Designing a minibinder against an acyl carrier protein

A surface that mixes carboxylates with exposed hydrocarbon poses a chemical problem: its nonpolar groups gain from being covered, while its charged groups pay a price for losing water. The site studied here, on the acyl carrier protein of the Agrobacterium tumefaciens complex, presented such a mixture. All structures were modelled, and every rise, fall or lack of change in affinity was an estimate from computation, not a measurement.

Target sequence: MADNNVFERIKNTMVNCQQFPADLITADATIEILGGDSLDDIELSLLLEEEFNIDIHDGTFDVNTPISDIAKAIEGIIANG

Starting binder sequence: SEEEKQEYLKEFLENAMEINKKIVGPLTPNSRRVIKKYGREFKKYVKENDDEEKILKQIEILLEELKEDFKEVAKEDAKEKGKKKKNN

Backbone model:
């Protein structure tokens, strides 16, 4: 479960810290589709850096990045860290 | 508390975005980088400090420093756009 839990941890962060609706957070969802904006994007980046104890370079994701692609990017950072 | 720390971060970011609109205009890659830099510094401060008065003062301090960095970003962004208009 730990190896495949990056997506779920991102989802939990978005639900618990940013109040996004849990049932709408799917692999293809984006911050924009969920009704968020650039503030939510920047906030998520900072929250995920803390959640995963990593540095997320600017440009790793944006409001139009599917959540599954955000998860893949974070998995890549963790693997190379 | 953790909820209070998250609210302070949101307040900081909202103020930073408003200042970006006044000095830089659009949210650019360079201005986004500045906002994230100061956001990280603020989160670090809040993890080490629980005093609301100190936290609110730190928001003021970081926003003033952020303003100076935005002035530089505005110059850098203008220079980058100038490069793309070299042909006529």
């Amino acid at each position: 479960m730990a190896d495949n839990n990056v997506f779920e941890r991102i989802k939990n962060t978005m639900v618990n810290c940013q109040q996004f609706p849990a049932d709408l957070i799917t692999a293809d969802a984006t911050i924009e589709i969920l009704g968020g904006d650039s503030l939510d994007d920047i906030e998520l980046s900072l929250l995920l850096e803390e959640e995963f104890n990593i540095d997320i370079h600017d440009g790793t994701f944006d409001v139009n990045t599917p959540i599954s692609d955000i998860a893949k990017a974070i998995e890549g950072i963790i693997a190379n860290g | 508390s953790e909820e209070e720390k998250q609210e302070y971060l949101k307040e900081f970011l909202e103020n930073a975005m408003e200042i970006n609109k006044k000095i830089v205009g659009p949210l650019t890659p360079n201005s986004r980088r500045v906002i994230k830099k100061y956001g990280r510094e603020f989160k670090k401060y809040v993890k080490e400090n629980d005093d609301e008065e100190k936290i609110l003062k730190q928001i003021e301090i970081l926003l003033e420093e952020l303003k100076e960095d935005f002035k530089e970003v505005a110059k850098e962004d203008a220079k980058e756009k100038g490069k793309k208009k070299k042909n006529n």

The 88-residue binder laid its first two helices against the target, mainly along the helical stretch from Ser38 to Glu50 and the loop from Ile56 to Asp58. Each candidate was built on the best design so far, initially the starting binder, and compared with it. Mutations were always in the binder, and the residues they contacted were the target's.

1. The first candidate had phenylalanine in place of Gln58, a residue of the binder's third helix with no stable target contact. Predicted affinity was essentially unchanged, and the mutation was not kept. The ring found no partner either, which probably explained the indifference.

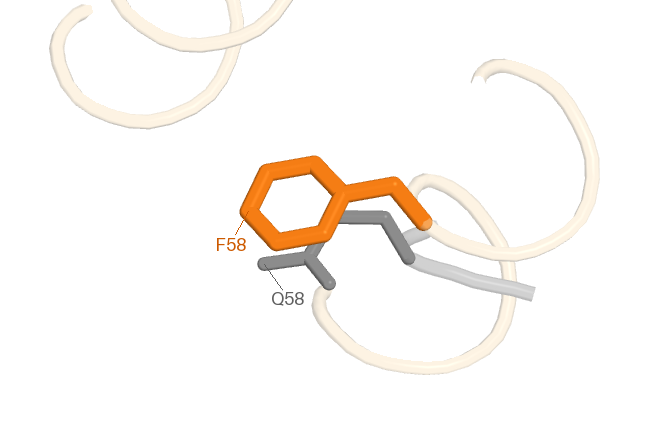
Phenylalanine in place of Gln58, with no target residue near enough to draw; close-ups show old side chains in gray, new ones in orange and target residues in blue. Only one of the repeated predictions is pictured each time, with dashes for its possible hydrogen bonds; only those that persist from model to model count as bonds in the text.

2. Valine in place of Leu13 was combined with lysine in place of Arg32. The leucine, in the first helix, had rested on target Ile42, Glu43 and Leu46; the arginine, in the second, had formed salt bridges with Asp41 and Asp58 and lain against Ile42. This candidate was predicted to bind more weakly and was dropped. Valine reached only Leu39 and Ile42, while lysine kept the Asp41 bridge and traded the Asp58 bridge for a backbone hydrogen bond. Binder Lys10 also lost its bridge to Glu43. Shorter reach at either mutated position could have been responsible.

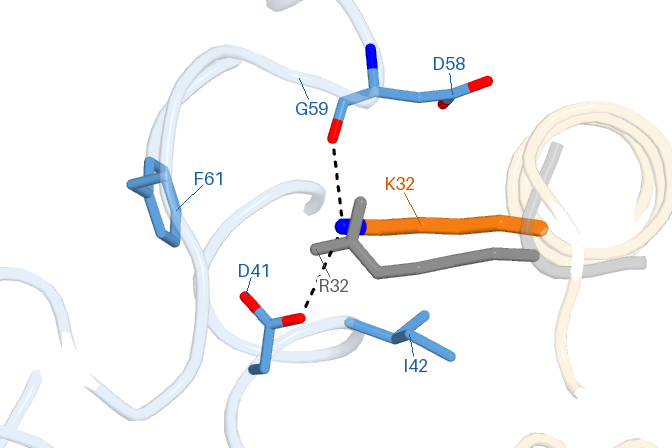
Lysine in place of Arg32, near target Asp41, Ile42 and Asp58.

3. Next came lysine in place of Leu27 and isoleucine in place of Pro29. The leucine, in a loop, had grazed target Ser38 and Ile42, and the proline, at the start of the second helix, had brushed Asp58. Predicted binding was far weaker, and both mutations were discarded. No reliable pose emerged. A charge beside nonpolar Ile42, or the loss of a proline that shaped the helix start, were possible causes.

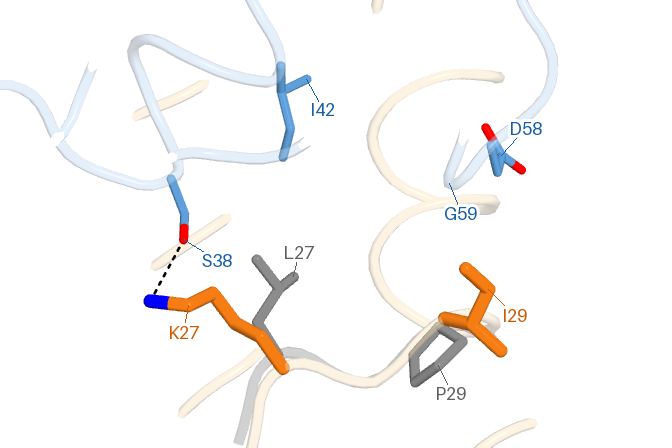
Lysine in place of Leu27 and isoleucine in place of Pro29, with target Ser38, Ile42 and Asp58.

4. Valine in place of Leu13, the residue lying on target Ile42, Glu43 and Leu46, was now paired with glutamine in place of Arg40. That second-helix arginine had bridged to Glu49 and hydrogen-bonded to the backbone of Ile56. Predicted affinity decreased sharply, and the pair was rejected. The binder could not be placed with confidence, perhaps because a nonpolar contact and a charged one had been weakened together.

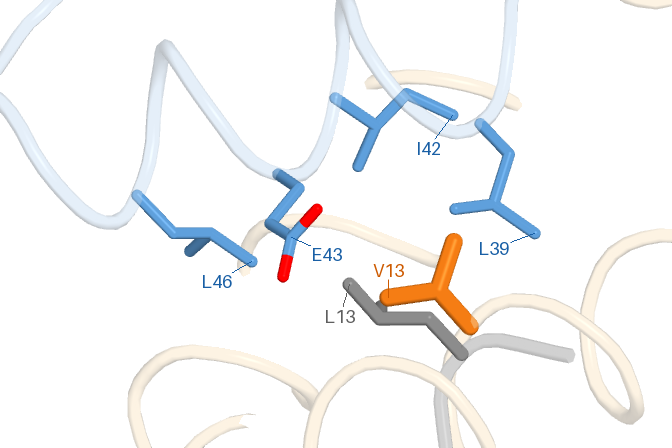
Valine in place of Leu13, among target Leu39, Ile42, Glu43 and Leu46.

5. This candidate carried leucine in place of Glu4, arginine in place of Lys10 and tyrosine in place of Arg32. Glu4 had no regular partner, Lys10 had touched target Leu39 and bridged to Glu43, and Arg32 had bridged to Asp41 and Asp58 beside Ile42. The combination was predicted to bind more tightly and became the best design so far. Leu4 made no lasting contact, Arg10 added a bridge to Asp40, and Tyr32 lay against Ile42 and Asp58 without salt bridges. Arginine's broad charged group may have served two carboxylates better, and the ring may have supplied useful cover, but no mutation could be credited alone.

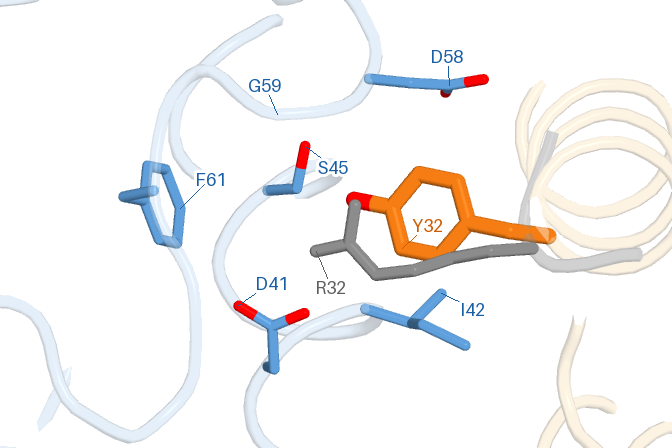
Tyrosine in place of Arg32, near target Asp41, Ile42, Ser45 and Asp58.

6. Lysine in place of Glu3, in the first helix, came with tyrosine in place of the binder's Leu56, in the third. Neither original residue had a consistent target contact. Predicted affinity increased, and this became the best design so far. The new residues also stayed clear of the target, so contacts did not explain the gain. Reduced long-range repulsion from the acidic surface was one possibility.

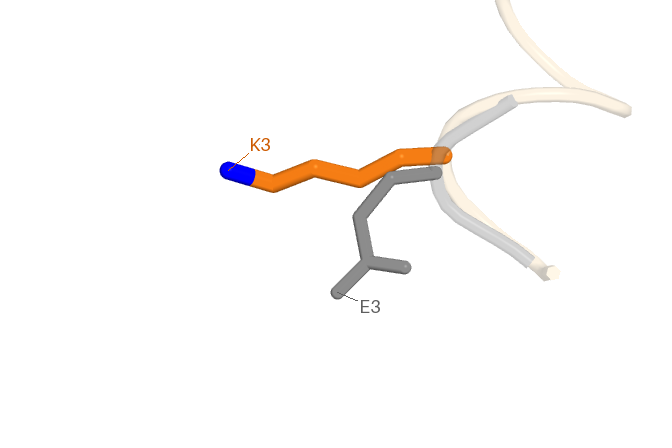
Lysine in place of Glu3, with no target residue close enough to show.

7. Three positions without steady target contacts were changed: methionine in place of Ile59 and alanine in place of Lys81 in the third helix, and glutamine in place of the terminal Asn88. The set was computed to be neutral and was not retained. None of the new residues engaged the target, although binder Lys43 picked up a contact with Leu47.

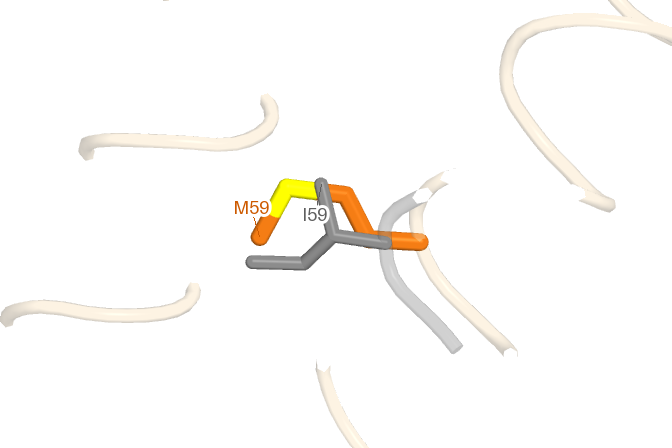
Methionine in place of Ile59, with no target residue within drawing range.

8. Glutamine in place of Glu14, a first-helix residue resting on target Leu39, accompanied glutamine in place of the noncontacting Asn88. Predicted binding stayed about the same, and neither was adopted. Gln14 still touched Leu39, and binder Leu13 gained contact with Ile42. The charge at position 14 apparently mattered little.

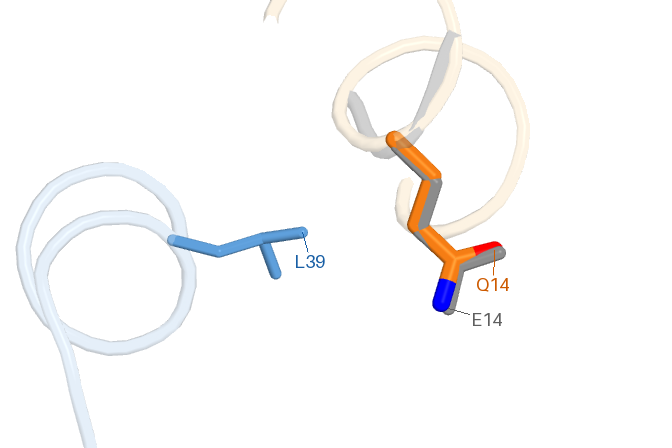
Glutamine in place of Glu14, beside target Leu39.

9. Glutamate in place of Arg10 was tested with leucine in place of Arg40. Arg10 had lain on target Leu39 and bridged to Asp40 and Glu43; Arg40 had lain on Leu46 and bridged to Glu49. The pair was expected to reduce affinity greatly and was set aside. The binder adopted another pose, with Glu10 skimming Ser38 and Leu40 on Leu39. Reversing one positive charge and removing another probably spoiled the match to the target's carboxylates.

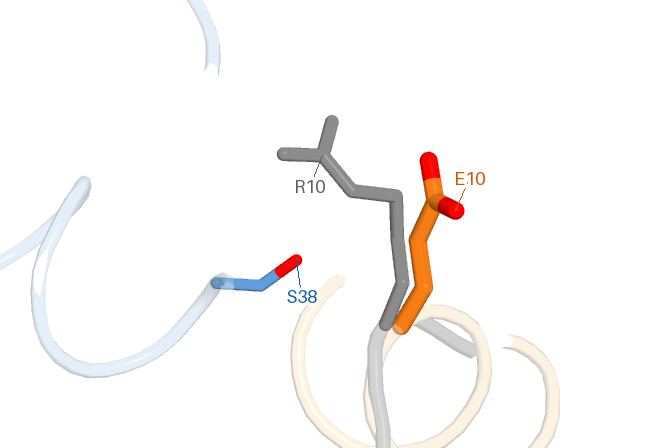
Glutamate in place of Arg10, near target Ser38, with the earlier binder superposed on this candidate's pose.

10. The sole mutation here was phenylalanine in place of Leu27, the loop residue that only grazed target Ser38 and Ile42. It was computed to be favorable, giving a new best design so far. Phe27 settled against both residues, suggesting that the larger nonpolar side chain filled space leucine had left open. Elsewhere, binder Lys36 gained a bridge to Asp58 and Arg10 lost contact with Leu39.

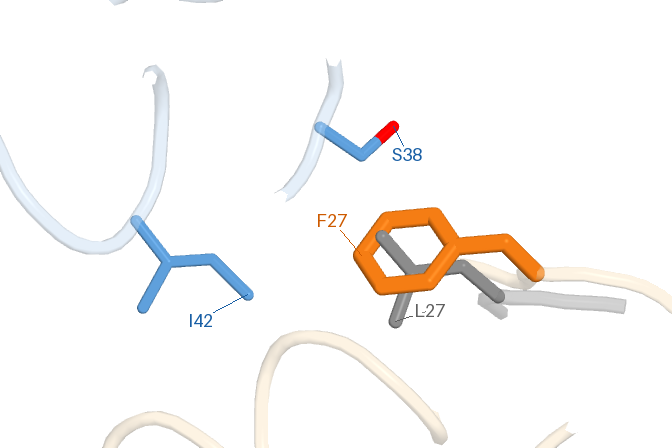
Phenylalanine in place of Leu27, beside target Ser38 and Ile42.

11. Isoleucine was put in place of Gln6, which had touched target Cys17 from the first helix. Predicted affinity hardly moved, so glutamine stayed. Isoleucine made the same contact, and its greater hydrophobicity seemed to add nothing.

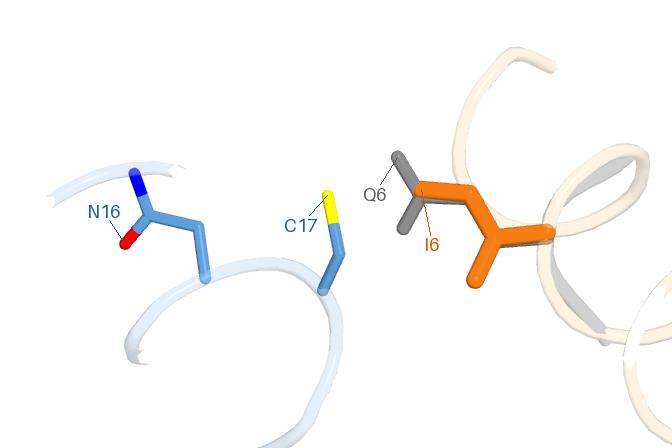
Isoleucine in place of Gln6, near target Asn16 and Cys17.

12. The second helix received glycine in place of Arg40 and arginine in place of Lys43. Both original residues had lain on target Leu46, with Arg40 bonded to Glu49 and the Ile56 backbone and Lys43 bridged to Glu50. The candidate was predicted to bind much more weakly and was abandoned. Gly40 scarcely reached Leu46, and Arg43 touched it and hydrogen-bonded to its backbone. Both salt bridges were gone, a likely cause, and glycine may also have loosened the helix.

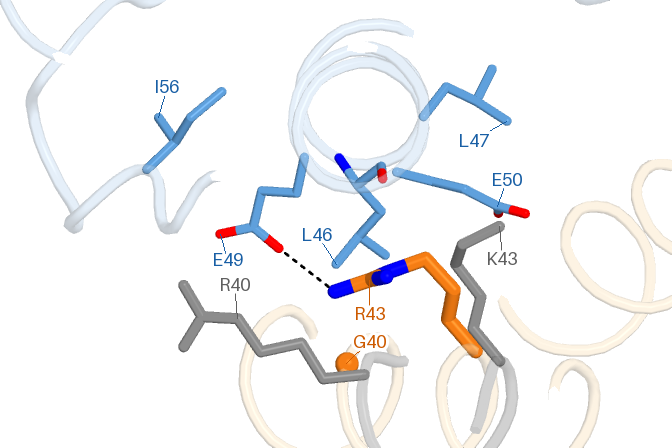
Glycine in place of Arg40 and arginine in place of Lys43, with target Leu46, Glu49, Glu50 and Ile56.

13. Methionine was tried in place of Lys36. This second-helix lysine had bridged to target Glu49 and Asp58, hydrogen-bonded to Ser45 and the Ile56 backbone, and touched Leu46. There was no appreciable change in predicted affinity, and lysine was retained. Met36 lay on Ile42, Ser45 and Leu46, and among several nearby adjustments binder Tyr32 gained a hydrogen bond to Ser45. Nonpolar contact plausibly made up for the lost bonds, so a richly connected charge was not necessarily indispensable.

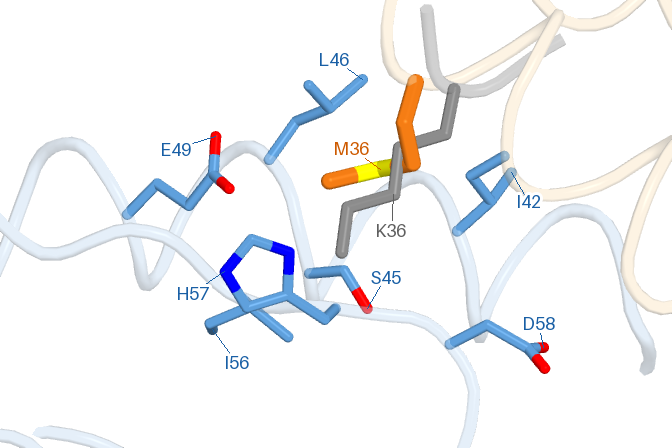
Methionine in place of Lys36, near target Ile42, Ser45, Leu46, Glu49 and Asp58.

14. Arginine in place of Lys36, glutamine in place of Arg40 and arginine in place of Lys43 altered the row of binder residues that had covered target Leu46 and bridged to Glu49, Glu50 and Asp58. Predicted affinity decreased steeply, and the set was rejected. In a different pose, Arg36 bridged to Asp37 and Asp40, Arg43 bridged to Asp37, and Gln40 brushed Leu39. Finding other carboxylates apparently did not compensate for the original arrangement.

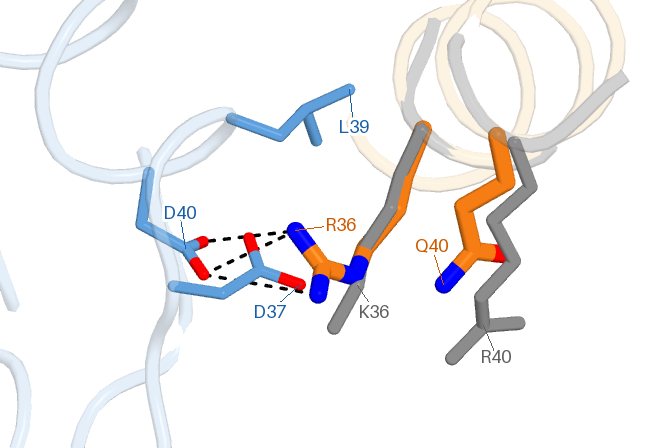
Arginine in place of Lys36 and glutamine in place of Arg40, with target Asp37, Leu39 and Asp40, the earlier binder superposed on this candidate's pose.

15. Methionine in place of Glu14, which had touched target Leu39, was joined by tyrosine in place of Arg40, the partner of Leu46, Glu49 and Ile56. Predicted binding was much weaker, and neither was kept. The binder shifted, bringing Met14 onto Leu46 and Tyr40 to Asp37 and Leu39. The recurring loss of positive charge at position 40 was the likelier cause.

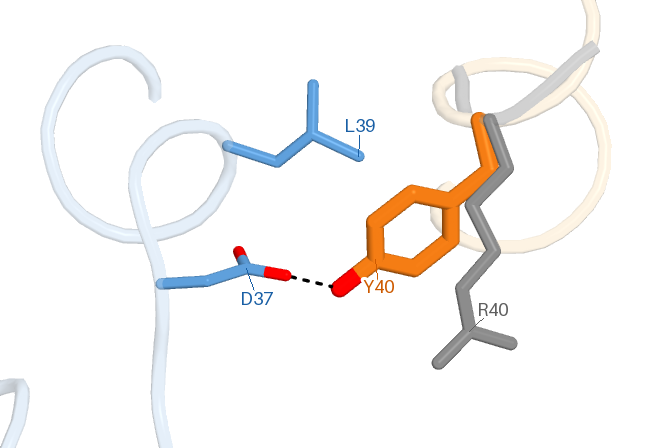
Tyrosine in place of Arg40, near target Asp37 and Leu39, with the earlier binder superposed on this candidate's pose.

16. This candidate had phenylalanine in place of Glu14, tyrosine in place of Lys36 and lysine in place of Arg40. Glu14 had touched target Leu39; the other two had shared Leu46, Glu49 and the Ile56 backbone, with Lys36 also bonded to Ser45 and Asp58. The combination was computed to be unfavorable and was dropped. Phe14 stayed on Leu39, Tyr36 hydrogen-bonded to Ser45, Glu49 and Ile56, and Lys40 bridged to Glu49 and Asp55 but lacked arginine's backbone bond. Contacts did not clearly explain the loss, though the retained charge may have made it milder than with other replacements of Arg40.

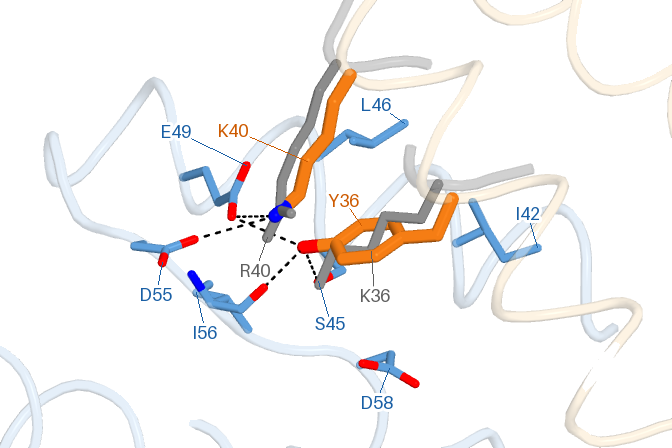
Tyrosine in place of Lys36 and lysine in place of Arg40, with target Ser45, Leu46, Glu49, Asp55 and Ile56.

17. Histidine in place of Leu13 changed a residue then nestled against target Leu39, Glu43 and Leu46. This single mutation was expected to reduce affinity severely and was discarded. No dependable pose was found. A rigid, polar ring probably fitted badly among the leucines; together with the valine candidates, this suggested that both size and nonpolar character mattered.

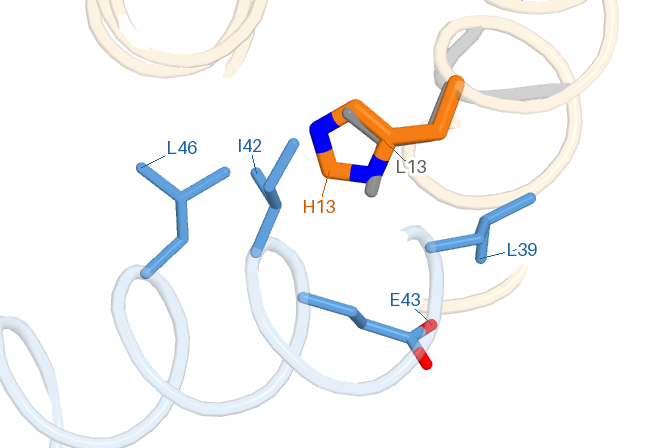
Histidine in place of Leu13, superposed on the earlier design's pose, with target Leu39, Ile42, Glu43 and Leu46.

18. Leucine in place of Glu2 came with proline in place of Lys36 and asparagine in place of Lys43. Glu2 had sat near the like-charged target Glu50, while the lysines had touched Leu46 and bridged to Glu49, Asp58 and Glu50. The candidate was predicted to bind far more weakly and was not pursued. In an altered pose, Leu2 had no partner, Pro36 grazed Leu39 and Glu43, and Asn43 grazed Ser38. A helix-distorting proline and the lost bridges probably outweighed any relief of repulsion.

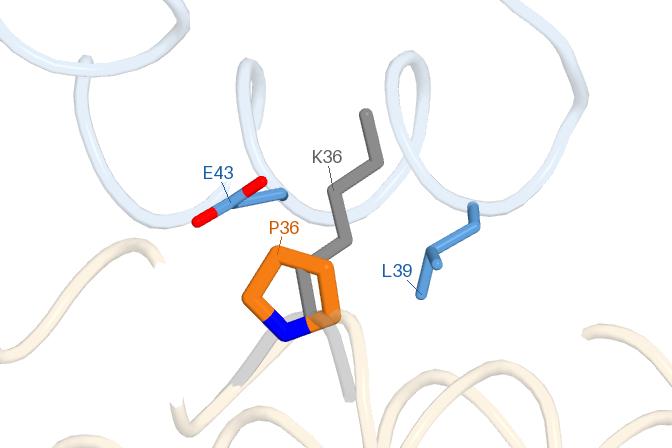
Proline in place of Lys36, near target Leu39 and Glu43, with the earlier binder superposed on this candidate's pose.

19. Histidine in place of Tyr32 was combined with aspartate in place of Lys47. The tyrosine had lain on target Ile42 and Asp58, and the second-helix lysine had lightly touched Glu50. Predicted affinity decreased, and both were rejected. His32 kept Ile42 and hydrogen-bonded to Asp41 but lost Asp58, while Asp47 put negative charge beside Glu50. Binder Leu13 and Arg40 also lost their contacts with Leu46 and the Ile56 backbone, respectively. The smaller ring and the repulsion were both plausible causes.

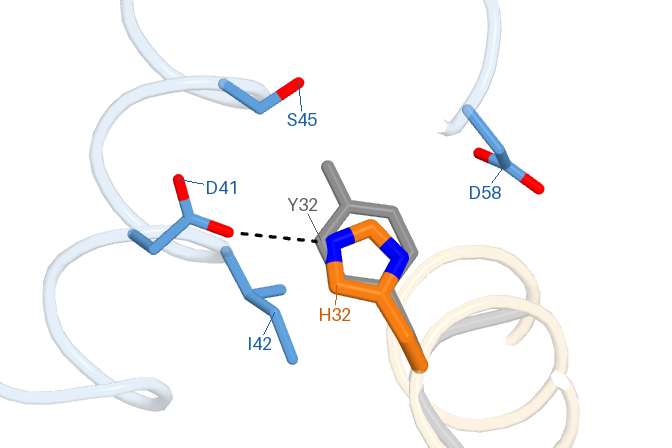
Histidine in place of Tyr32, near target Asp41, Ile42, Ser45 and Asp58.

The best design overall was candidate 10, which had accumulated Lys3, Leu4, Arg10, Phe27, Tyr32 and Tyr56. It had a confidently modelled interface and was predicted to bind far more tightly than the starting binder.

Final binder sequence: SEKLKQEYLREFLENAMEINKKIVGPFTPNSYRVIKKYGREFKKYVKENDDEEKIYKQIEILLEELKEDFKEVAKEDAKEKGKKKKNN

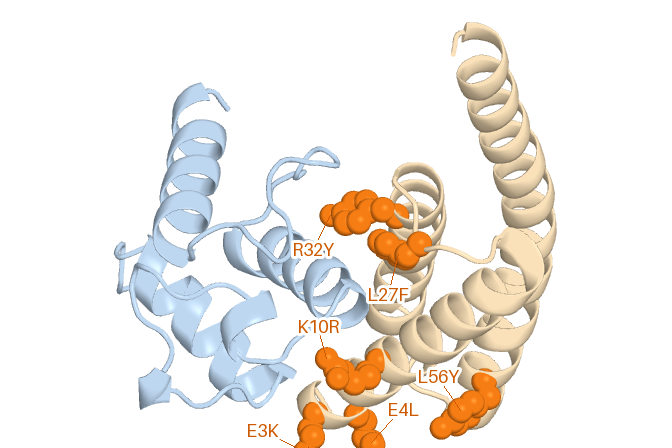
The final complex, with the target in pale blue, the binder in pale orange and side chains that differ from the start as orange spheres.

For this target, the predictions favored nonpolar cover of Leu39, Ile42 and Leu46, flanked by positive charges for the carboxylates. On the binder, that meant leucine at 13, phenylalanine at 27 and tyrosine at 32, with arginine at 10 facing target Asp40 and Glu43, arginine at 40 facing Glu49 and the Ile56 backbone, and lysine at 43 facing Glu50. The evidence was cleanest at 13 and 27, since positions 10, 32, 40 and 43 were only mutated alongside others. Position 36 accepted a long, flexible side chain, either lysine or methionine, while 6 and 14 tolerated isoleucine and glutamine, respectively. The predictions argued against shortening Leu13 or making it polar, removing the charge at 40, placing acidic residues at 10 or 47, and introducing glycine or proline into the middle of the second helix.